An arginine on one of the target's helices stands out at this binding site, its long, positively charged side chain surrounded by residues of a nanobody. The target is a Roadblock/LAMTOR2 domain-containing protein from Actinomycetota. All structures and outcomes described here are computed predictions, plausible but not verified by measurement.

Target sequence: MLCSVMDAQQALADLTEISSQIQAAVIFDAKGKVTGSTLADPARAAGLVETASELLSAAEGLKSGNSELTQLEVATGEGSVFVVRDGATSILATTGSNPTVGLVFYDLKSALRSIKAKPTPARKPAARKKTAAASKKKTAARKPTTRKKPDAP

Starting nanobody: QVQLQESGGGLVQAGGSLRLSCAVSGSSFVGYIMDWYRQAPGKQRELVASLLSAGFTIYADSVKGRFTITRDNAKNTVYLQMNSLKPEDTAVYYCHAQVFGAGGALASSHYWGQGTQVTVSS

Backbone model:
């Protein structure tokens, strides 16, 4: 099973667009291989994944073994690390202190879901940007701005 | 305006220890990712250690178990404790900060120190 590098990078691009709390994020497969990263240095991404894998492994070793570990957060006074697993694909993310925990998990799960559901036609509504901006501009006459319908040429 | 000043480099025998310091001025470094990089002559700069704001640490395989990155928030300073030094650790060591603004990942800036030389003789 293979997570496409293009799909993972697109999911991260979307994630960083909507989340102001996530600082770094890395997507990795079941073997711990980085398939996408917001970090420019691959060594930082690989090191973070190694740390997340150690956390996941420790938590798995403490479980009774019949329920699946799907997420964890390590919170400190200076920041948090989040890990979400969905099948063979996982995402880790870091935040500063006092994140909106439910929102962070929701955003990470959405990113993973976008990779698994459809690698090509993501029907994500671009309306979210429109609703945030349109309240100040005239909403009539404005064309949806997310539009690069691929049919132009 | 954010400035990084490294210190503590020098000449040391193989098997010895050094502690590098990186003083951060111009802003509190709360929320920064703080890193140490190194560059040996003729090589590309490589990550040695990274410290996330949440306290997670990352080490290059070549230094794992020998080097430790820490920070002292009251002194606004990051340290690299280097033990069991080898001639292969000879390099210029750079402190680096990645600073996130209000937009998270999209609003980050990068700052570098001028570097400090570490020379390990056999």
């Amino acid at each position: 099973m293979l997570c496409s590098v293009m799909d993972a990078q697109q999911a991260l691009a979307d994630l960083t667009e909507i989340s102001s709390q996530i600082q770094a994020a890395v997507i990795f497969d079941a073997k711990g291989k980085v398939t996408g990263s917001t970090l420019a240095d691959p060594a930082r991404a690989a090191g973070l994944v190694e740390t997340a894998s150690e956390l996941l492994s420790a938590a798995e070793g403490l479980k009774s073994g019949n329920s699946e570990l799907t997420q964890l957060e390590v919170a400190t006074g200076e920041g948090s690390v989040f890990v979400v697993r969905d099948g063979a694909t996982s995402i880790l993310a870091t935040t500063g202190s006092n994140p909106t925990v439910g929102l962070v998990f929701y955003d990470l799960k959405s990113a993973l879901r976008s990779i698994k559901a459809k690698p090509t036609p993501a029907r994500k509504p671009a309306a979210r940007k429109k609703t945030a901006a349109a309240s100040k501009k005239k909403t009539a006459a404005r064309k949806p701005t997310t539009r690069k319908k691929p049919d132009a040429p | 305006q954010v400035q990084l000043q490294e210190s503590g480099g020098g000449l040391v025998q193989a098997g010895g220890s050094l502690r590098l310091s990186c003083a951060v001025s111009g802003s509190s470094f709360v929320g920064y990712i703080m890193d140490w990089y190194r560059q040996a002559p003729g090589k590309q700069r490589e990550l040695v250690a990274s410290l996330l704001s949440a306290g997670f640490t990352i080490y290059a395989d070549s230094v794992k178990g020998r080097f430790t990155i820490t920070r002292d928030n009251a002194k606004n300073t990051v340290y690299l404790q280097m033990n069991s030094l080898k001639p292969e650790d000879t390099a210029v060591y750079y402190c680096h900060a990645q600073v996130f603004g209000a937009g998270g990942a999209l609003a980050s800036s990068h700052y570098w120190g001028q570097g400090t030389q570490v020379t390990v003789s056999s």

Numbering runs sequentially along each chain, without an antibody scheme. The arginine is target R44, which forms a salt bridge with binder D35 and a hydrogen bond with binder Q98. The binder's CDR2 covers a neighboring, largely hydrophobic patch, while its CDR3 lies along the target from T16 to Q23.

Note on S to G at position 53: predicted binding stays about the same. This CDR2 serine only grazes target Q23, T76, E78, G79 and T95, and glycine still brushes T76, E78 and G79. The hydroxyl appears to contribute little. The starting nanobody remains the best design so far.

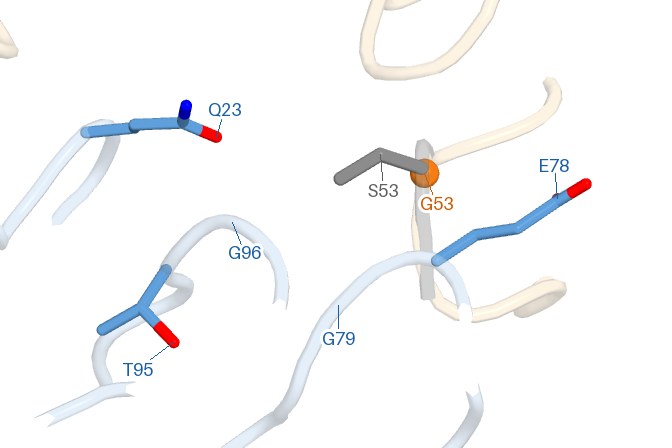
S to G at position 53 near target Q23, E78, G79 and T95, with the old side chain in gray, the new residue in orange and the target in blue. Each close-up shows one of several predicted models, with close polar atoms joined by dashes; the description keeps to bonds found in a majority of the models.

F to D at position 100, compared with the best design so far, is predicted to reduce affinity sharply. In CDR3, F100 rests against target Q23, whereas the mutant cannot be placed reliably on the target. A short, charged side chain is probably a poor replacement for the broad ring, and F100 stays.

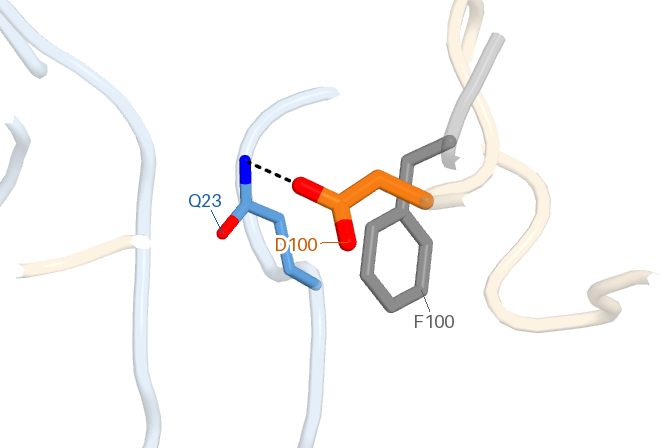
F to D at position 100, beside target Q23.

For S to R at position 53 with I to L at position 58, the computed binding outlook is strongly negative. Binder I58, in CDR2, lies against target R44, G47 and L48, but the mutant has no dependable arrangement to compare. Arginine may crowd the space around the serine, or leucine's different branching may fit poorly. Neither is kept.

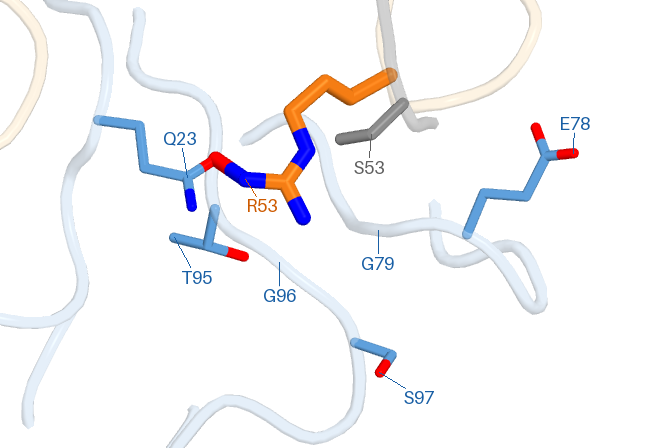
S to R at position 53, near target Q23, E78, G79 and T95.

Note on D to N at position 35 with F to N at position 100: predicted binding goes far down. The first substitution removes the CDR1 charge that pairs with target R44, and the second removes the ring beside target Q23. Either loss could account for the mutant's uncertain placement, and both substitutions are dropped.

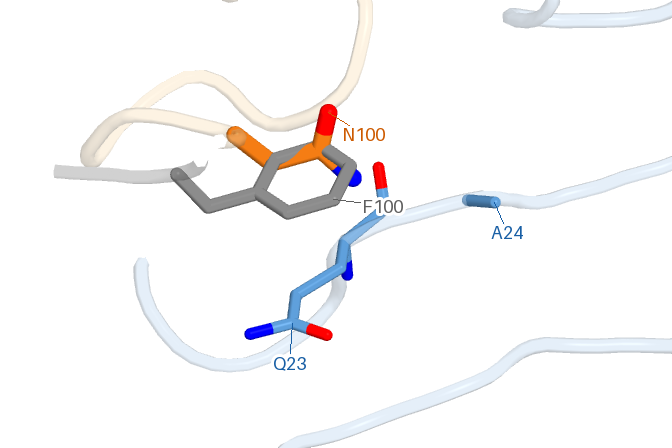
F to N at position 100, overlaid on the earlier pose beside target Q23 and A24.

S to I at position 53 with G to E at position 104 is predicted to weaken affinity greatly. Binder G104, in CDR3, shares a main-chain hydrogen bond with target S20. Both substitutions enlarge small residues close to the target, so crowding is plausible at either, though no trustworthy complex emerges to show it. The pair is discarded.

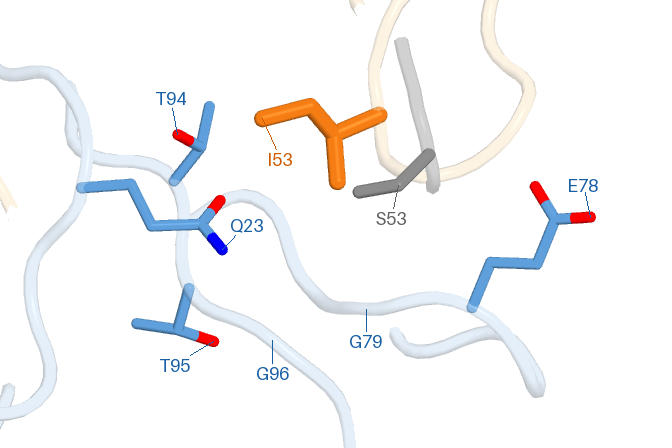
S to I at position 53, near target Q23, E78, G79 and T95.

For D to S at position 35, the modelled binding outlook is much worse. Serine is short and neutral, so it cannot reproduce the salt bridge to target R44, and the binder's position becomes uncertain. Because this substitution comes alone, it points more directly to the value of the aspartate, which stays.

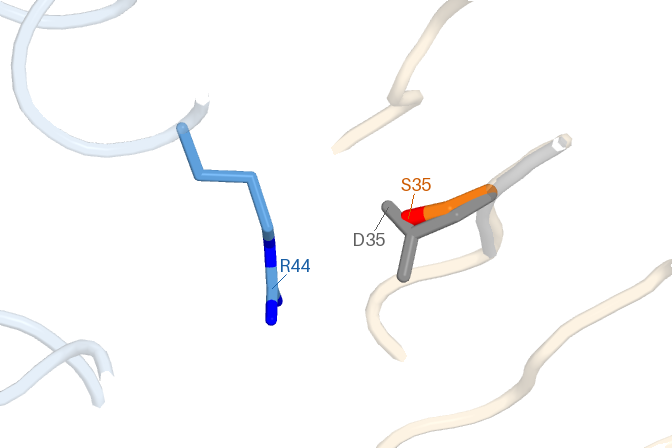
D to S at position 35, overlaid on the earlier pose beside target R44.

Note on S to V at position 50: predicted binding goes up. This CDR2 residue only skims target R44 both before and after, and binder I33 loses its contact with that arginine, so the contacts do not explain the gain. Valine suits beta strands and might steady the base of the loop. This mutant becomes the best design so far, carrying V50 forward.

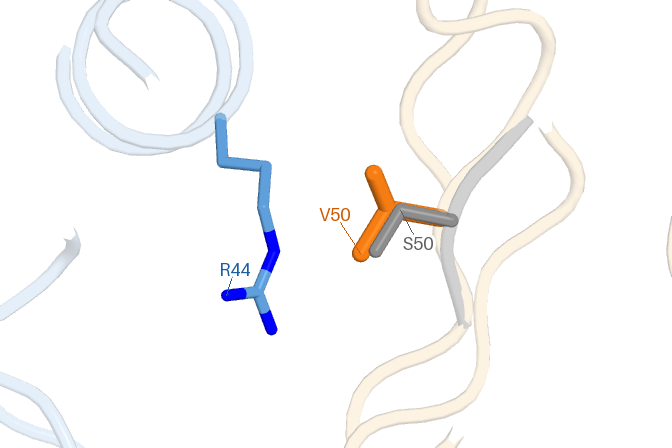
S to V at position 50 beside target R44, with the old binder overlaid on the new pose.

G to S at position 104, compared with the V50 design, is predicted to reduce affinity steeply. The glycine bonds through its backbone to target S20, while the mutant finds no well-defined fit. Serine has the same backbone groups, which suggests that the loop needs glycine's small size or unusual flexibility. G104 is retained.

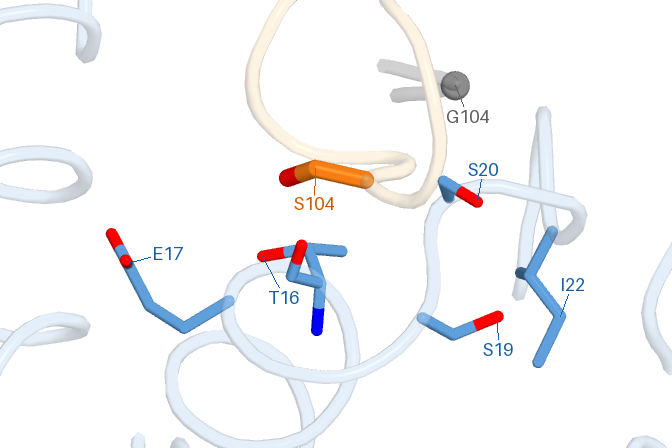
G to S at position 104, overlaid on the earlier pose near target S19, S20 and I22.

For H to Q at position 96, the expected binding outlook is strongly negative. This CDR3 histidine has only marginal contact with target R44, too little to explain why the mutant cannot be positioned with confidence. Perhaps a ring here helps shape the surface that receives the arginine. The substitution is set aside.

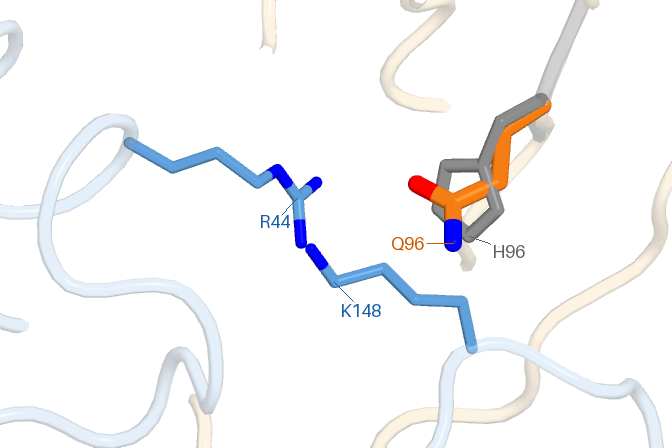
H to Q at position 96, overlaid on the earlier pose with target R44 and K148.

Note on I to L at position 58 with Y to W at position 111: predicted binding drops a long way. Binder I58 now sits against target G47 and L48, while Y111 in CDR3 has no consistent target partner. The mutant yields no reliable complex and is dropped. Leucine at 58 again falls under suspicion, but tryptophan could also disturb CDR3.

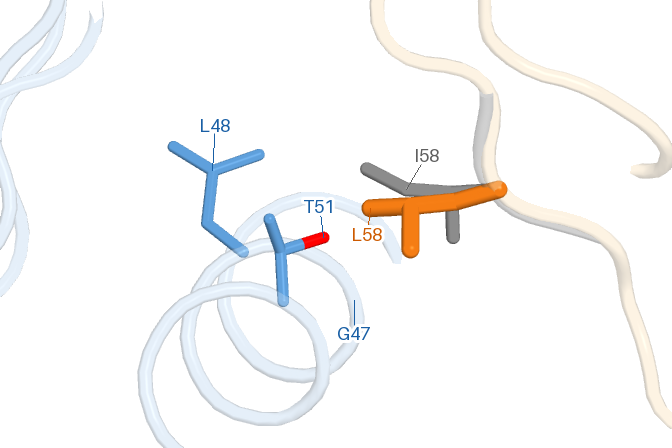
I to L at position 58, overlaid on the earlier pose near target G47, L48 and T51.

F to P at position 100 is predicted to cut affinity severely. The aromatic surface that meets target Q23 is gone, and the binding geometry becomes unclear. Proline also restricts the backbone and removes its amide hydrogen, which may distort the loop. The V50 design stands.

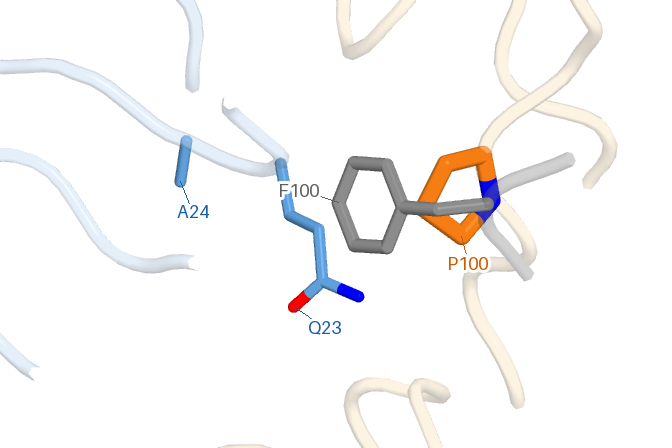
F to P at position 100, beside target Q23 and A24.

For S to A at position 53 with H to Y at position 96, the computed binding outlook is positive. Alanine, much like serine, lightly touches target T76, E78 and G79. Tyrosine settles against target R44, which histidine hardly reaches, and aromatic rings are often good partners for arginine's flat, charged end. That makes Y96 an attractive explanation, but neither substitution is tested alone. Both join V50 in the best design so far.

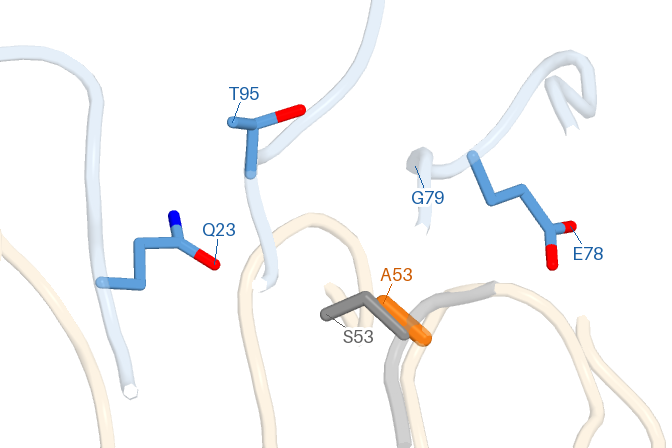
S to A at position 53, near target Q23, E78, G79 and T95.

Note on L to Y at position 52 with F to Y at position 100: predicted binding falls sharply. Binder Y52 presses on target L48, which leucine only brushes in the best design so far. Y100 keeps the contact with target Q23 and adds a hydrogen bond to its backbone, and binder A54 gains a backbone hydrogen bond to target T76.

However, binder F56 loses target V74, binder Y96 loses target R44, and the bond from binder G104 to target S20 disappears. The binder seems to shift to accommodate the tyrosines, so local gains may come at a cost across the interface. Neither substitution is kept.

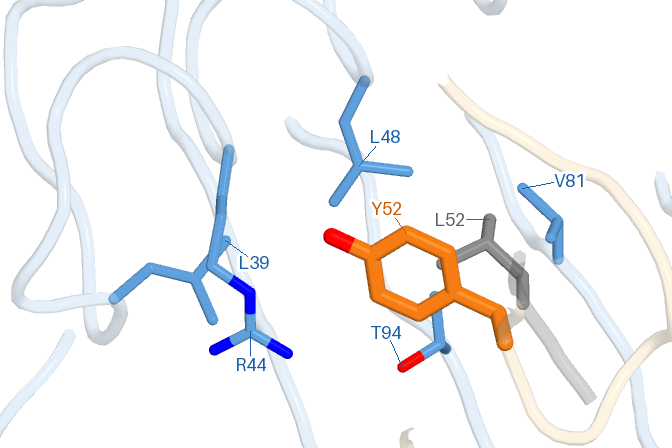
L to Y at position 52, among target L39, R44, L48, V81 and T94.

F to W at position 100 with L to Q at position 106 is predicted to lower affinity greatly. Binder L106, in CDR3, leans on target T16 and E17, and the mutant has no convincing placement. Tryptophan may be too bulky beside target Q23, or glutamine too polar to replace leucine. Both are left behind.

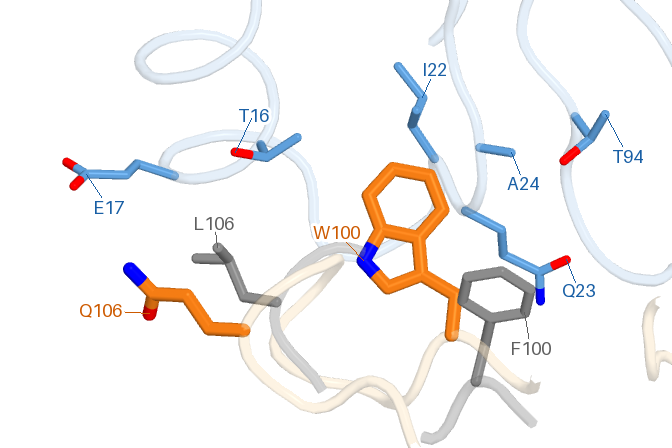
F to W at position 100 and L to Q at position 106, overlaid on the earlier pose near target T16, E17 and Q23.

For F to A at position 56 with G to T at position 103, the modelled binding outlook is very unfavorable. Binder F56 spans target T51, L55, V74 and V81, whereas binder G103 just grazes target S19 and S20. Alanine probably leaves the hydrophobic patch unfilled, though threonine could also strain CDR3. The complex is too uncertain to tell, and the pair is dropped.

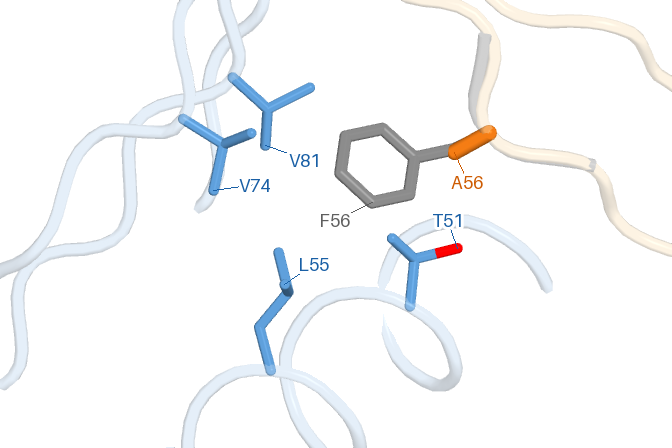
F to A at position 56, overlaid on the earlier pose among target T51, L55, V74 and V81.

Note on F to L at position 100: predicted binding goes down steeply. The ring against target Q23 is lost, and the mutant has no clear seat on the target. Since leucine is also hydrophobic, phenylalanine's size or flat shape seems to matter. F100 stays.

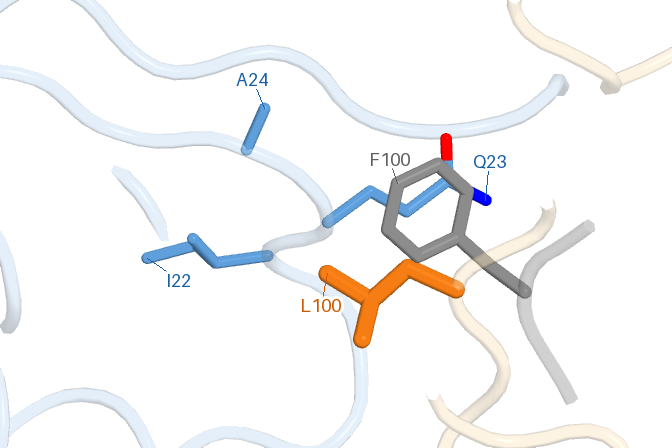
F to L at position 100, overlaid on the earlier pose near target I22, Q23 and A24.

The best design overall carries S to V at position 50, S to A at position 53 and H to Y at position 96. It is predicted to bind far better than the starting nanobody, and its interface is modelled with confidence.

Final nanobody: QVQLQESGGGLVQAGGSLRLSCAVSGSSFVGYIMDWYRQAPGKQRELVAVLLAAGFTIYADSVKGRFTITRDNAKNTVYLQMNSLKPEDTAVYYCYAQVFGAGGALASSHYWGQGTQVTVSS

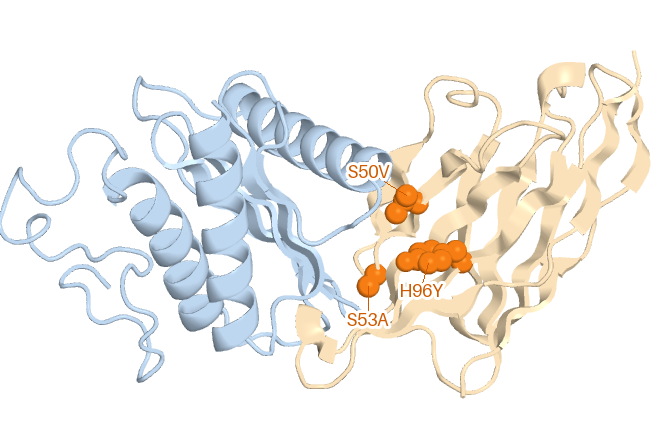
The whole final complex, with the target in pale blue, the binder in pale orange and the side chains that differ from the start as orange spheres.

For this target, the predictions favor a binder that surrounds R44 with an acidic side chain at 35, a hydrogen-bonding glutamine at 98, a leucine at 47 and an aromatic ring at 96. In CDR2, they favor valine at 50 and a small residue at 53, with the hydrophobic F56 and I58 covering the patch around target L48, L55 and V81. In CDR3, they favor phenylalanine at 100 against target Q23 and glycine at 104, with the backbones of G104 and A105 bonding to target S20 and I22 and L106 resting on target T16 and E17. Framework Y37, K64 and N73 supply polar partners for target D41, E50 and E78, though their contributions are untested.

The changes most clearly disfavored are removing the charge at binder position 35, giving up the ring at 96 or 100, and adding a side chain at 104. Bulky residues at 52 or 53, alanine at 56, leucine at 58 and larger aromatics at 100 also look worth avoiding, with less certainty because each appears only alongside another substitution.